Designing an antibody Fv against tubulin-specific chaperone A

The target is tubulin-specific chaperone A from Chlorella: MSDEDKRSLKVKAGVVKRLRKELDMYAAEVATETAKVQQLRDAGADPHDIKYQENILAESSAMLPDTRQRLEEAFRELQGLVEELGDGLAGSEELVQAEEQIAAVQPLFA

The starting Fv, with its heavy (H:) and light (L:) chains each numbered sequentially, is: VH: EVQLQESGPSLVKPSQTLSLTCSVTGDSISGKAWSWIRKFPGNKLEYMGYIDYEGLASYHPSLKSRISITRDTSKNQHYLQLSSVTTEDTATYYCANLRGEYWGEGTLVTVSA VL: DIVLTQSPATLSVTPGDSVSLSCRASQSVKSYLHWYQQKSHESPRLLIKYANELMSGIPSRFSGSGSGTDFTLSINSVETEDFGMYFCQQSLKSISTFGGGTKLEIK

All structures and binding effects here are computed predictions, not measurements.

Problem 1. What does L:Y50H, in CDR-L2, do?

Solution. The modelled interaction gets much weaker. L:Tyr50 lies against target Thr32, Glu33 and Lys36 and hydrogen-bonds to Gln53. With histidine the Fv cannot be placed reliably, perhaps because the smaller ring cannot supply both the packing and the bond.

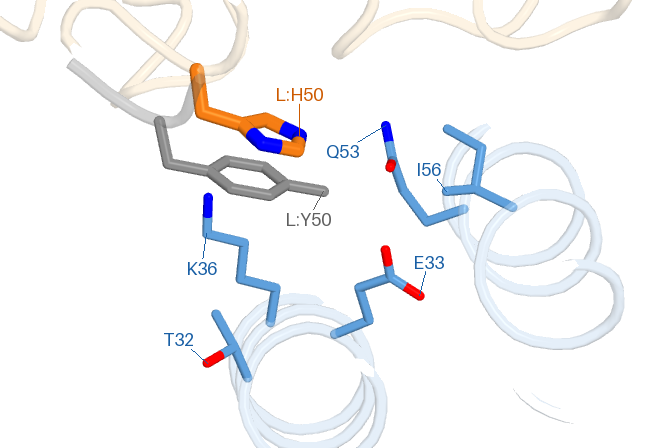
L:Y50H is shown with the old side chain gray, the new one orange, and target Thr32, Glu33, Lys36 and Gln53 blue. Only one of the repeated predictions is pictured each time, with dashes for its possible hydrogen bonds; the discussion ignores those that don't recur across predictions.

Problem 2. How does H:Y50L/H:Y53F/H:N97E/L:S94Y fare?

Solution. It is far less likely to bind, by the model, and its placement is uncertain. Originally H:Tyr50 contacts target Tyr52, H:Tyr53 meets Asn55 and Ala58, H:Asn97 hydrogen-bonds to Glu59, and L:Ser94 nestles against His48 and Tyr52. A glutamate facing Glu59 could repel it, and L:Tyr94 could crowd its neighbours, but neither effect is isolated.

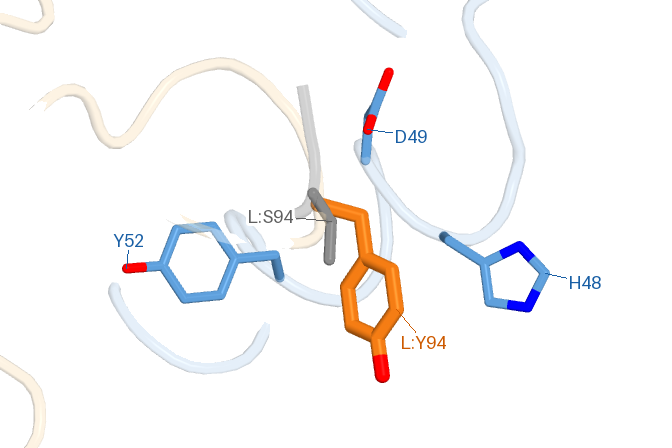
L:S94Y appears with target His48, Asp49 and Tyr52.

Problem 3. What follows from H:Y53V/H:R99V/L:K30V/L:S94M?

Solution. The modelled interaction weakens. In CDR-H3, H:Arg99 forms salt bridges with target Glu29 and Glu33 and hydrogen-bonds to Ser60, whereas valine only touches Ile56. H:Val53 and L:Met94 keep their backbone bonds but lose packing, and L:Val30 loses a marginal contact. Removing the charge from an acidic patch is a plausible cause.

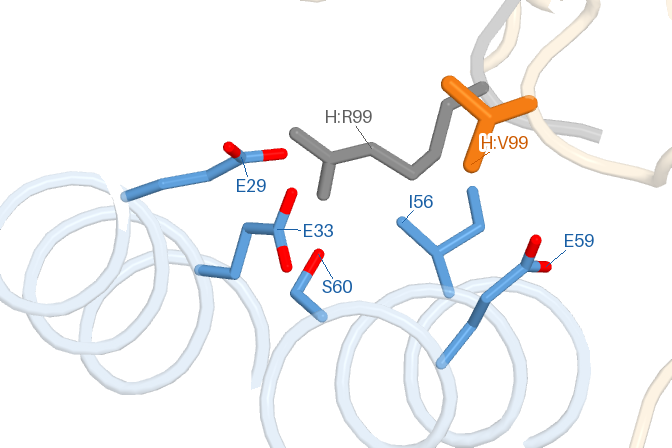
H:R99V appears with target Glu29, Glu33, Ile56 and Ser60.

Problem 4. What does L:L92V, in CDR-L3, do?

Solution. The Fv is more likely to bind, by the model, and becomes the best design so far. Both side chains merely graze target Leu40 and Asp49. Elsewhere L:Lys30 settles against target Gln39, while H:Asp52 and L:Tyr50 lose some packing. These contacts do not clearly explain the gain.

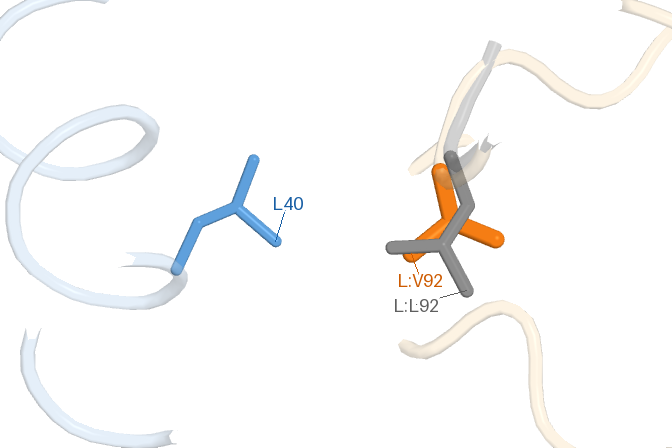
L:L92V appears with target Leu40.

Problem 5. With L:Val92 retained, how does L:N52S/L:E53L/L:K93E/L:S94T fare?

Solution. The modelled interaction becomes much weaker. L:Glu93 loses the lysine's salt bridge to target Asp49, and L:Thr94 loses the backbone bond to that residue. The Fv shifts, with L:Leu53 meeting target Ala28 and Glu29 and L:Ser52 making no lasting contact. Reversing the charge near Asp49 is a reasonable suspect.

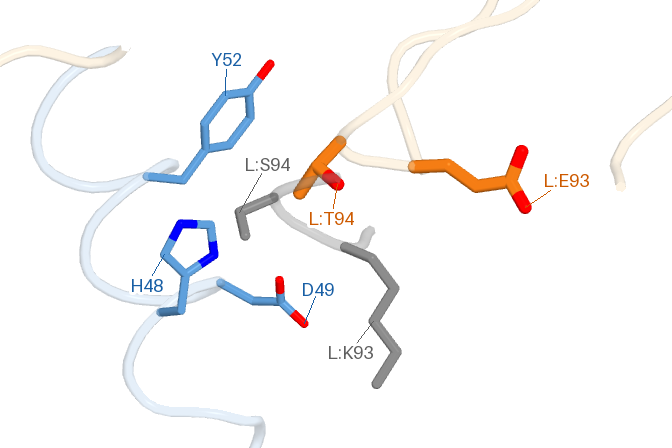
L:K93E/L:S94T appears with target His48, Asp49 and Tyr52.

Problem 6. What happens with H:K32R/H:Y53W/L:Y50D/L:S94R?

Solution. Binding is far less likely, by the model, and no dependable arrangement emerges. Larger side chains replace those touching target Glu59, Asn55 and His48, while L:Asp50 removes the ring resting on Thr32 and Lys36. That removal may matter, as in the first trial, but the causes cannot be separated.

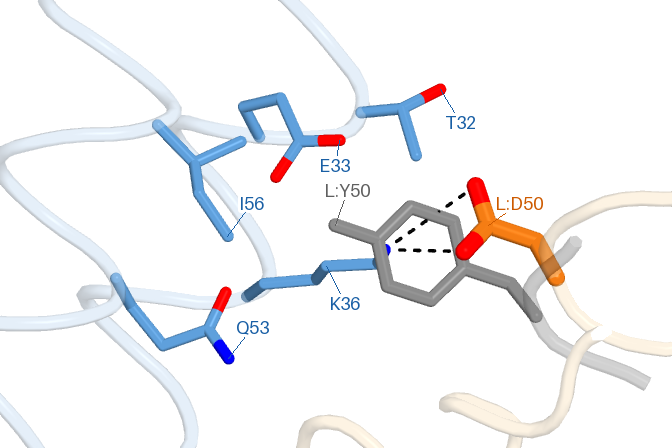
L:Y50D appears with target Thr32, Glu33, Lys36 and Gln53.

Problem 7. How does H:R99K/L:K30Q/L:Y32E/L:E53Y compare?

Solution. The modelled interaction is essentially unchanged, and the substitutions are not kept. H:Lys99 preserves the salt bridges to target Glu29 and Glu33, suggesting that positive charge is what counts there. L:Glu32 trades broad aromatic packing for a salt bridge to target Lys36, which L:Gln30 also hydrogen-bonds, and L:Tyr53 reaches Met25. Gains and losses may cancel.

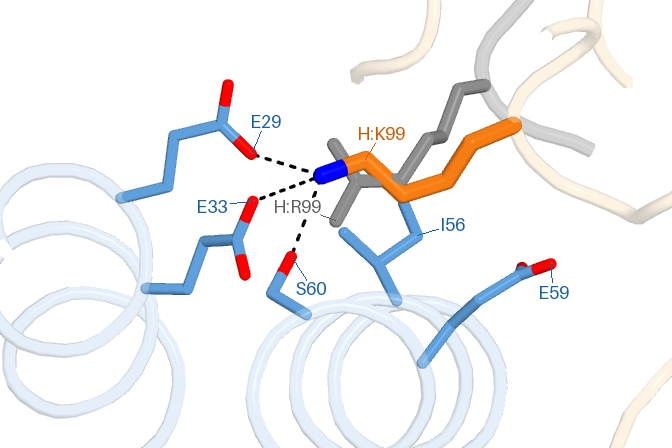
H:R99K appears with target Glu29, Glu33, Glu59 and Ser60.

Problem 8. What does L:S31K, in CDR-L1, do?

Solution. By the model, this Fv is much less likely to bind. L:Ser31 hydrogen-bonds to target Lys36, so a longer, positive side chain might crowd or repel that partner in this orientation. The variant's placement is too uncertain to confirm it.

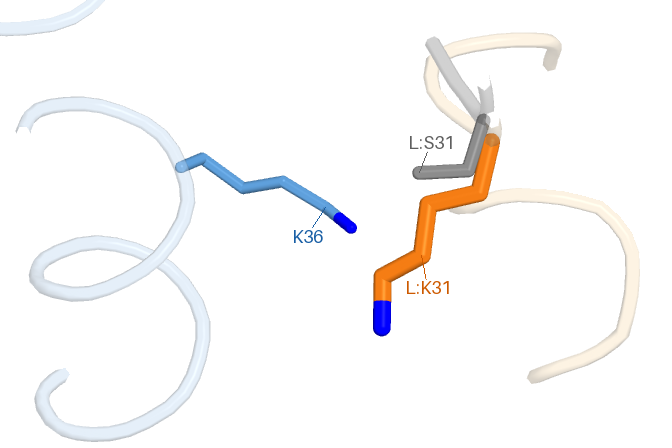
L:S31K is laid onto the earlier design's pose, beside target Lys36.

Problem 9. What follows from H:L98E/L:S31W/L:Y50T/L:V92F?

Solution. The modelled interaction weakens sharply, leaving no trustworthy pose. H:Leu98 sits against target Tyr52, Asn55 and Ile56, where burying a charge would probably be costly. The light chain also loses the L:Tyr50 ring and gains bulky ones near target Lys36 and Leu40. Any of these could contribute.

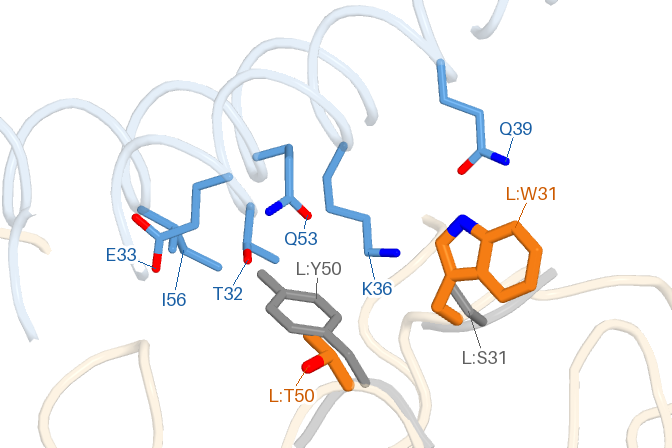
L:S31W/L:Y50T is laid onto the earlier design's pose, with target Thr32, Lys36, Gln39 and Gln53.

Problem 10. How does L:Y50R fare?

Solution. It is far less likely to bind, by the model. The tyrosine contacts target Thr32, Lys36 and Gln53, whereas the arginine variant has no reliable placement. Although target glutamates lie nearby, a flexible cation apparently cannot replace the flat ring and its hydroxyl.

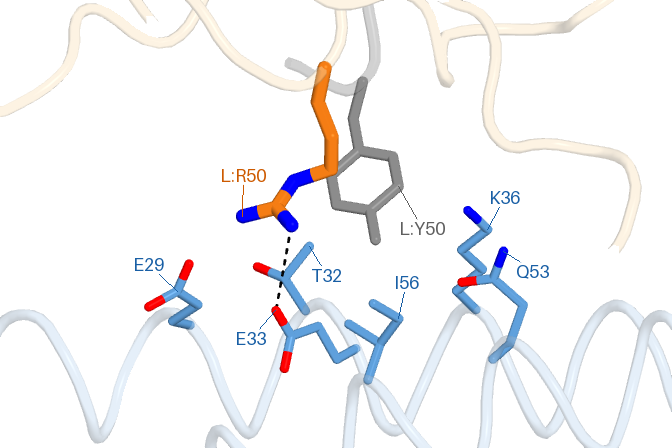
L:Y50R appears with target Glu29, Thr32, Glu33, Lys36 and Gln53.

Problem 11. What does H:Y53R, in CDR-H2, do?

Solution. The modelled interaction gets stronger, making this the best design so far. Arginine keeps the tyrosine's packing against target Asn55 and Ala58, adds a backbone bond to Asn55, and reaches Glu59. The H:Ala33 backbone also bonds to Glu59. A long, positive side chain probably suits this acidic neighbourhood.

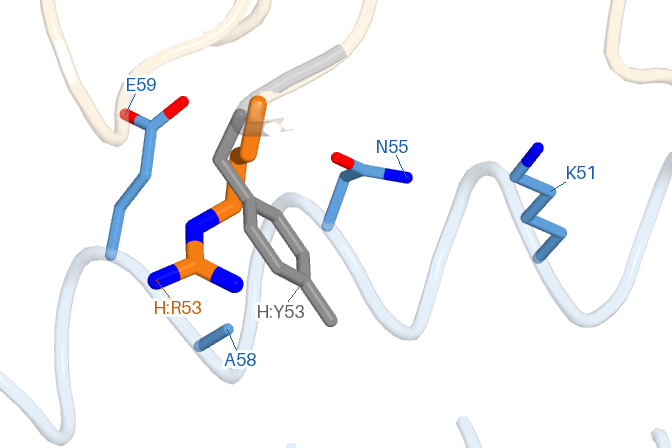
H:Y53R appears with target Asn55, Ala58 and Glu59.

Problem 12. With H:Arg53 also retained, what does L:S94T do?

Solution. Binding becomes less likely, by the model. Threonine keeps the backbone bond to target Asp49 and adds a bond to the His48 backbone, but loses serine's packing against His48 and Tyr52. Its extra methyl may spoil a close fit.

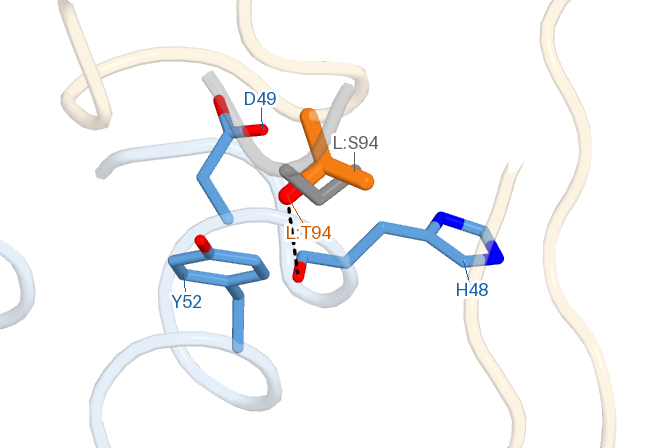
L:S94T appears with target His48, Asp49 and Tyr52.

Problem 13. How does L:S91D, in CDR-L3, compare?

Solution. The modelled interaction is much weaker. Aspartate retains serine's contact with target Tyr52, hydrogen-bonds to it and forms a salt bridge with Lys36. However, L:Tyr50 loses its bond to target Gln53, and H:Arg99 its bond to the Ile56 backbone. Those losses, plus stripping water from a carboxylate, may outweigh the new bridge.

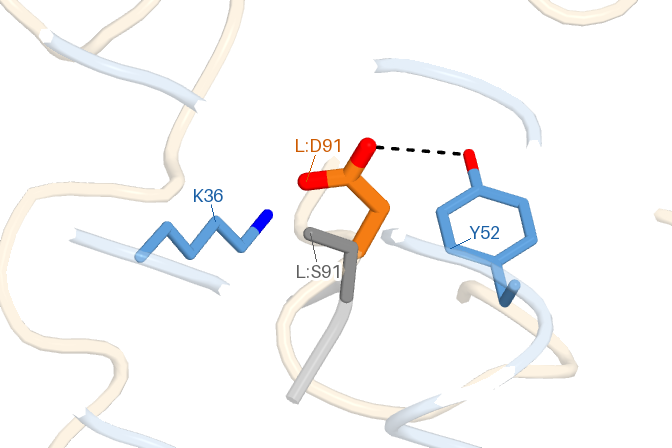
L:S91D appears with target Lys36 and Tyr52.

Problem 14. What does L:S31K do now that H:Arg53 is present?

Solution. It makes the Fv less likely to bind, by the model. Serine's bond to target Lys36 gives way to packing and a hydrogen bond with Thr32. The Fv moves, and H:Arg99 loses its hold on target Glu33 and Ile56, which may account for the cost.

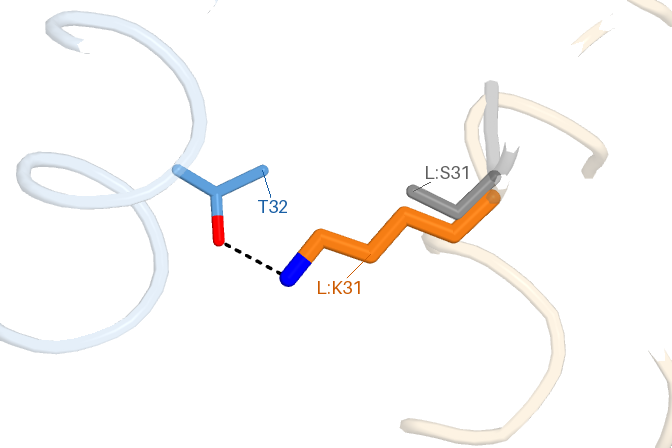
L:S31K appears with target Thr32, the old binder laid onto the new pose.

Problem 15. What follows from H:Y50W, in CDR-H2?

Solution. The modelled interaction gets weaker. Tyrosine touches target Tyr52, and tryptophan extends this to Lys51 and Asn55. Yet H:Arg53 parts from target Ala58 and H:Arg99 loses its Glu33 salt bridge, so the larger ring seems to gain contact at its neighbours' expense.

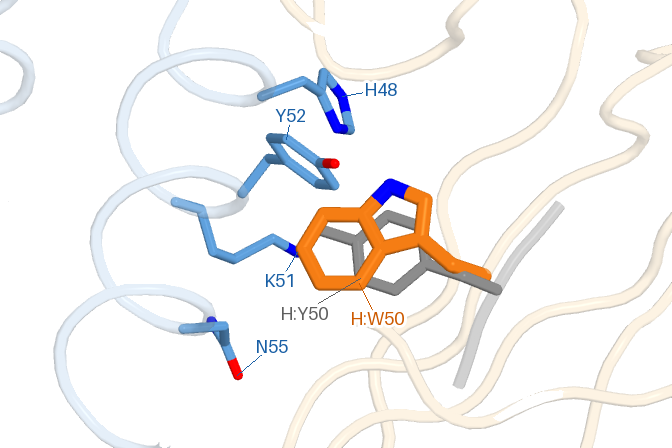
H:Y50W appears with target Lys51, Tyr52 and Asn55.

Problem 16. How does H:D52Q, in the same loop, fare?

Solution. By the model, it is less likely to bind. Neutral glutamine touches target Lys51 but cannot keep aspartate's salt bridge. The pose also changes, and H:Arg99 loses its bridge to target Glu33. Both losses probably contribute.

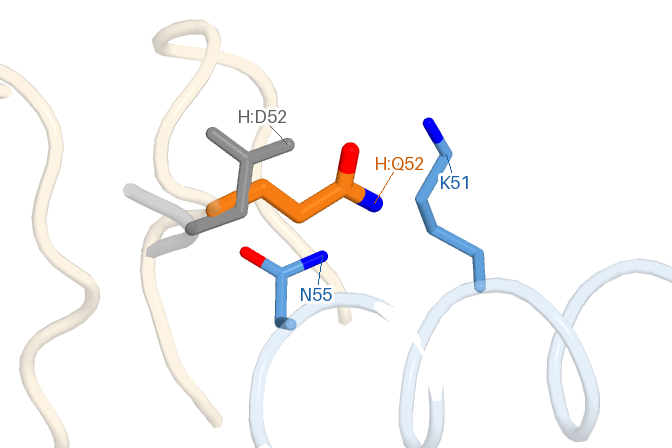
H:D52Q appears with target Lys51 and Asn55.

Problem 17. What happens with H:W34V/L:S31K/L:E53L/L:V92N?

Solution. The modelled interaction strengthens, and the substitutions are kept. In a shifted pose, L:Lys31 rests on target Thr32, while L:Asn92, replacing a barely engaged valine, hydrogen-bonds to Lys36, the former partner of L:Ser31. L:Leu53 lies against target Ala28 and Glu29, where glutamate only brushed Thr32. Neither H:Trp34 nor H:Val34 makes a lasting target contact. Since L:S31K alone is unfavourable, its companions probably compensate, though none can be credited individually.

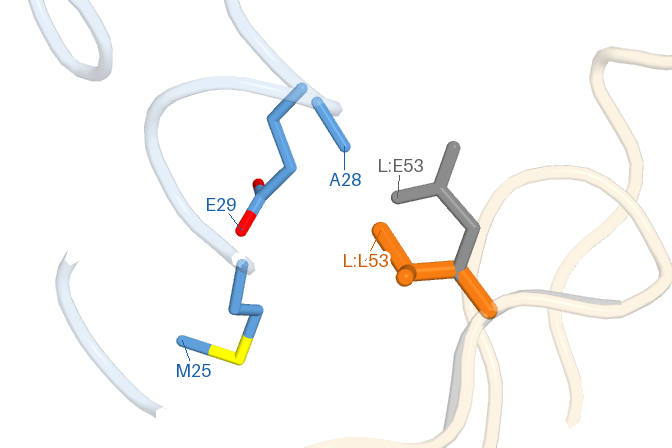
L:E53L appears with target Met25, Ala28 and Glu29, the old binder laid onto the new pose.

The overall best design carries H:W34V/H:Y53R/L:S31K/L:E53L/L:L92N and, by the model, is far more likely to bind than the start: VH: EVQLQESGPSLVKPSQTLSLTCSVTGDSISGKAVSWIRKFPGNKLEYMGYIDREGLASYHPSLKSRISITRDTSKNQHYLQLSSVTTEDTATYYCANLRGEYWGEGTLVTVSA VL: DIVLTQSPATLSVTPGDSVSLSCRASQSVKKYLHWYQQKSHESPRLLIKYANLLMSGIPSRFSGSGSGTDFTLSINSVETEDFGMYFCQQSNKSISTFGGGTKLEIK

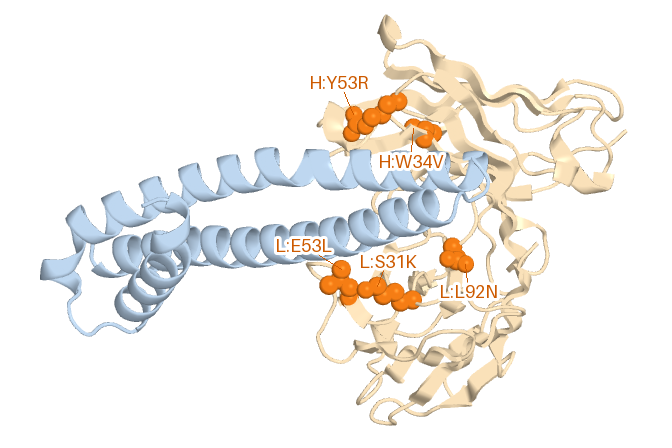
The final complex shows the target pale blue, the binder pale orange and the substituted side chains as orange spheres.

The predictions favor positive side chains facing this target's acidic helices: H:Arg53 at Glu59, H:Arg99 (possibly lysine) at Glu29, L:Lys49 at Glu29 and Glu33, and L:Lys93 at Asp49. They favor keeping L:Tyr50, H:Tyr50 and H:Asp52, along with small serines at L:91 and L:94 beside target Tyr52. More tentatively, they support nonpolar H:Leu98 against target Ile56 and a hydrogen-bonding partner, such as L:Asn92, for target Lys36.

They argue against replacing L:Tyr50, enlarging H:Tyr50 or L:Ser94, placing an acid at L:91, or introducing L:Lys31 alone. A new contact here need not improve predicted binding when established ones are lost with it.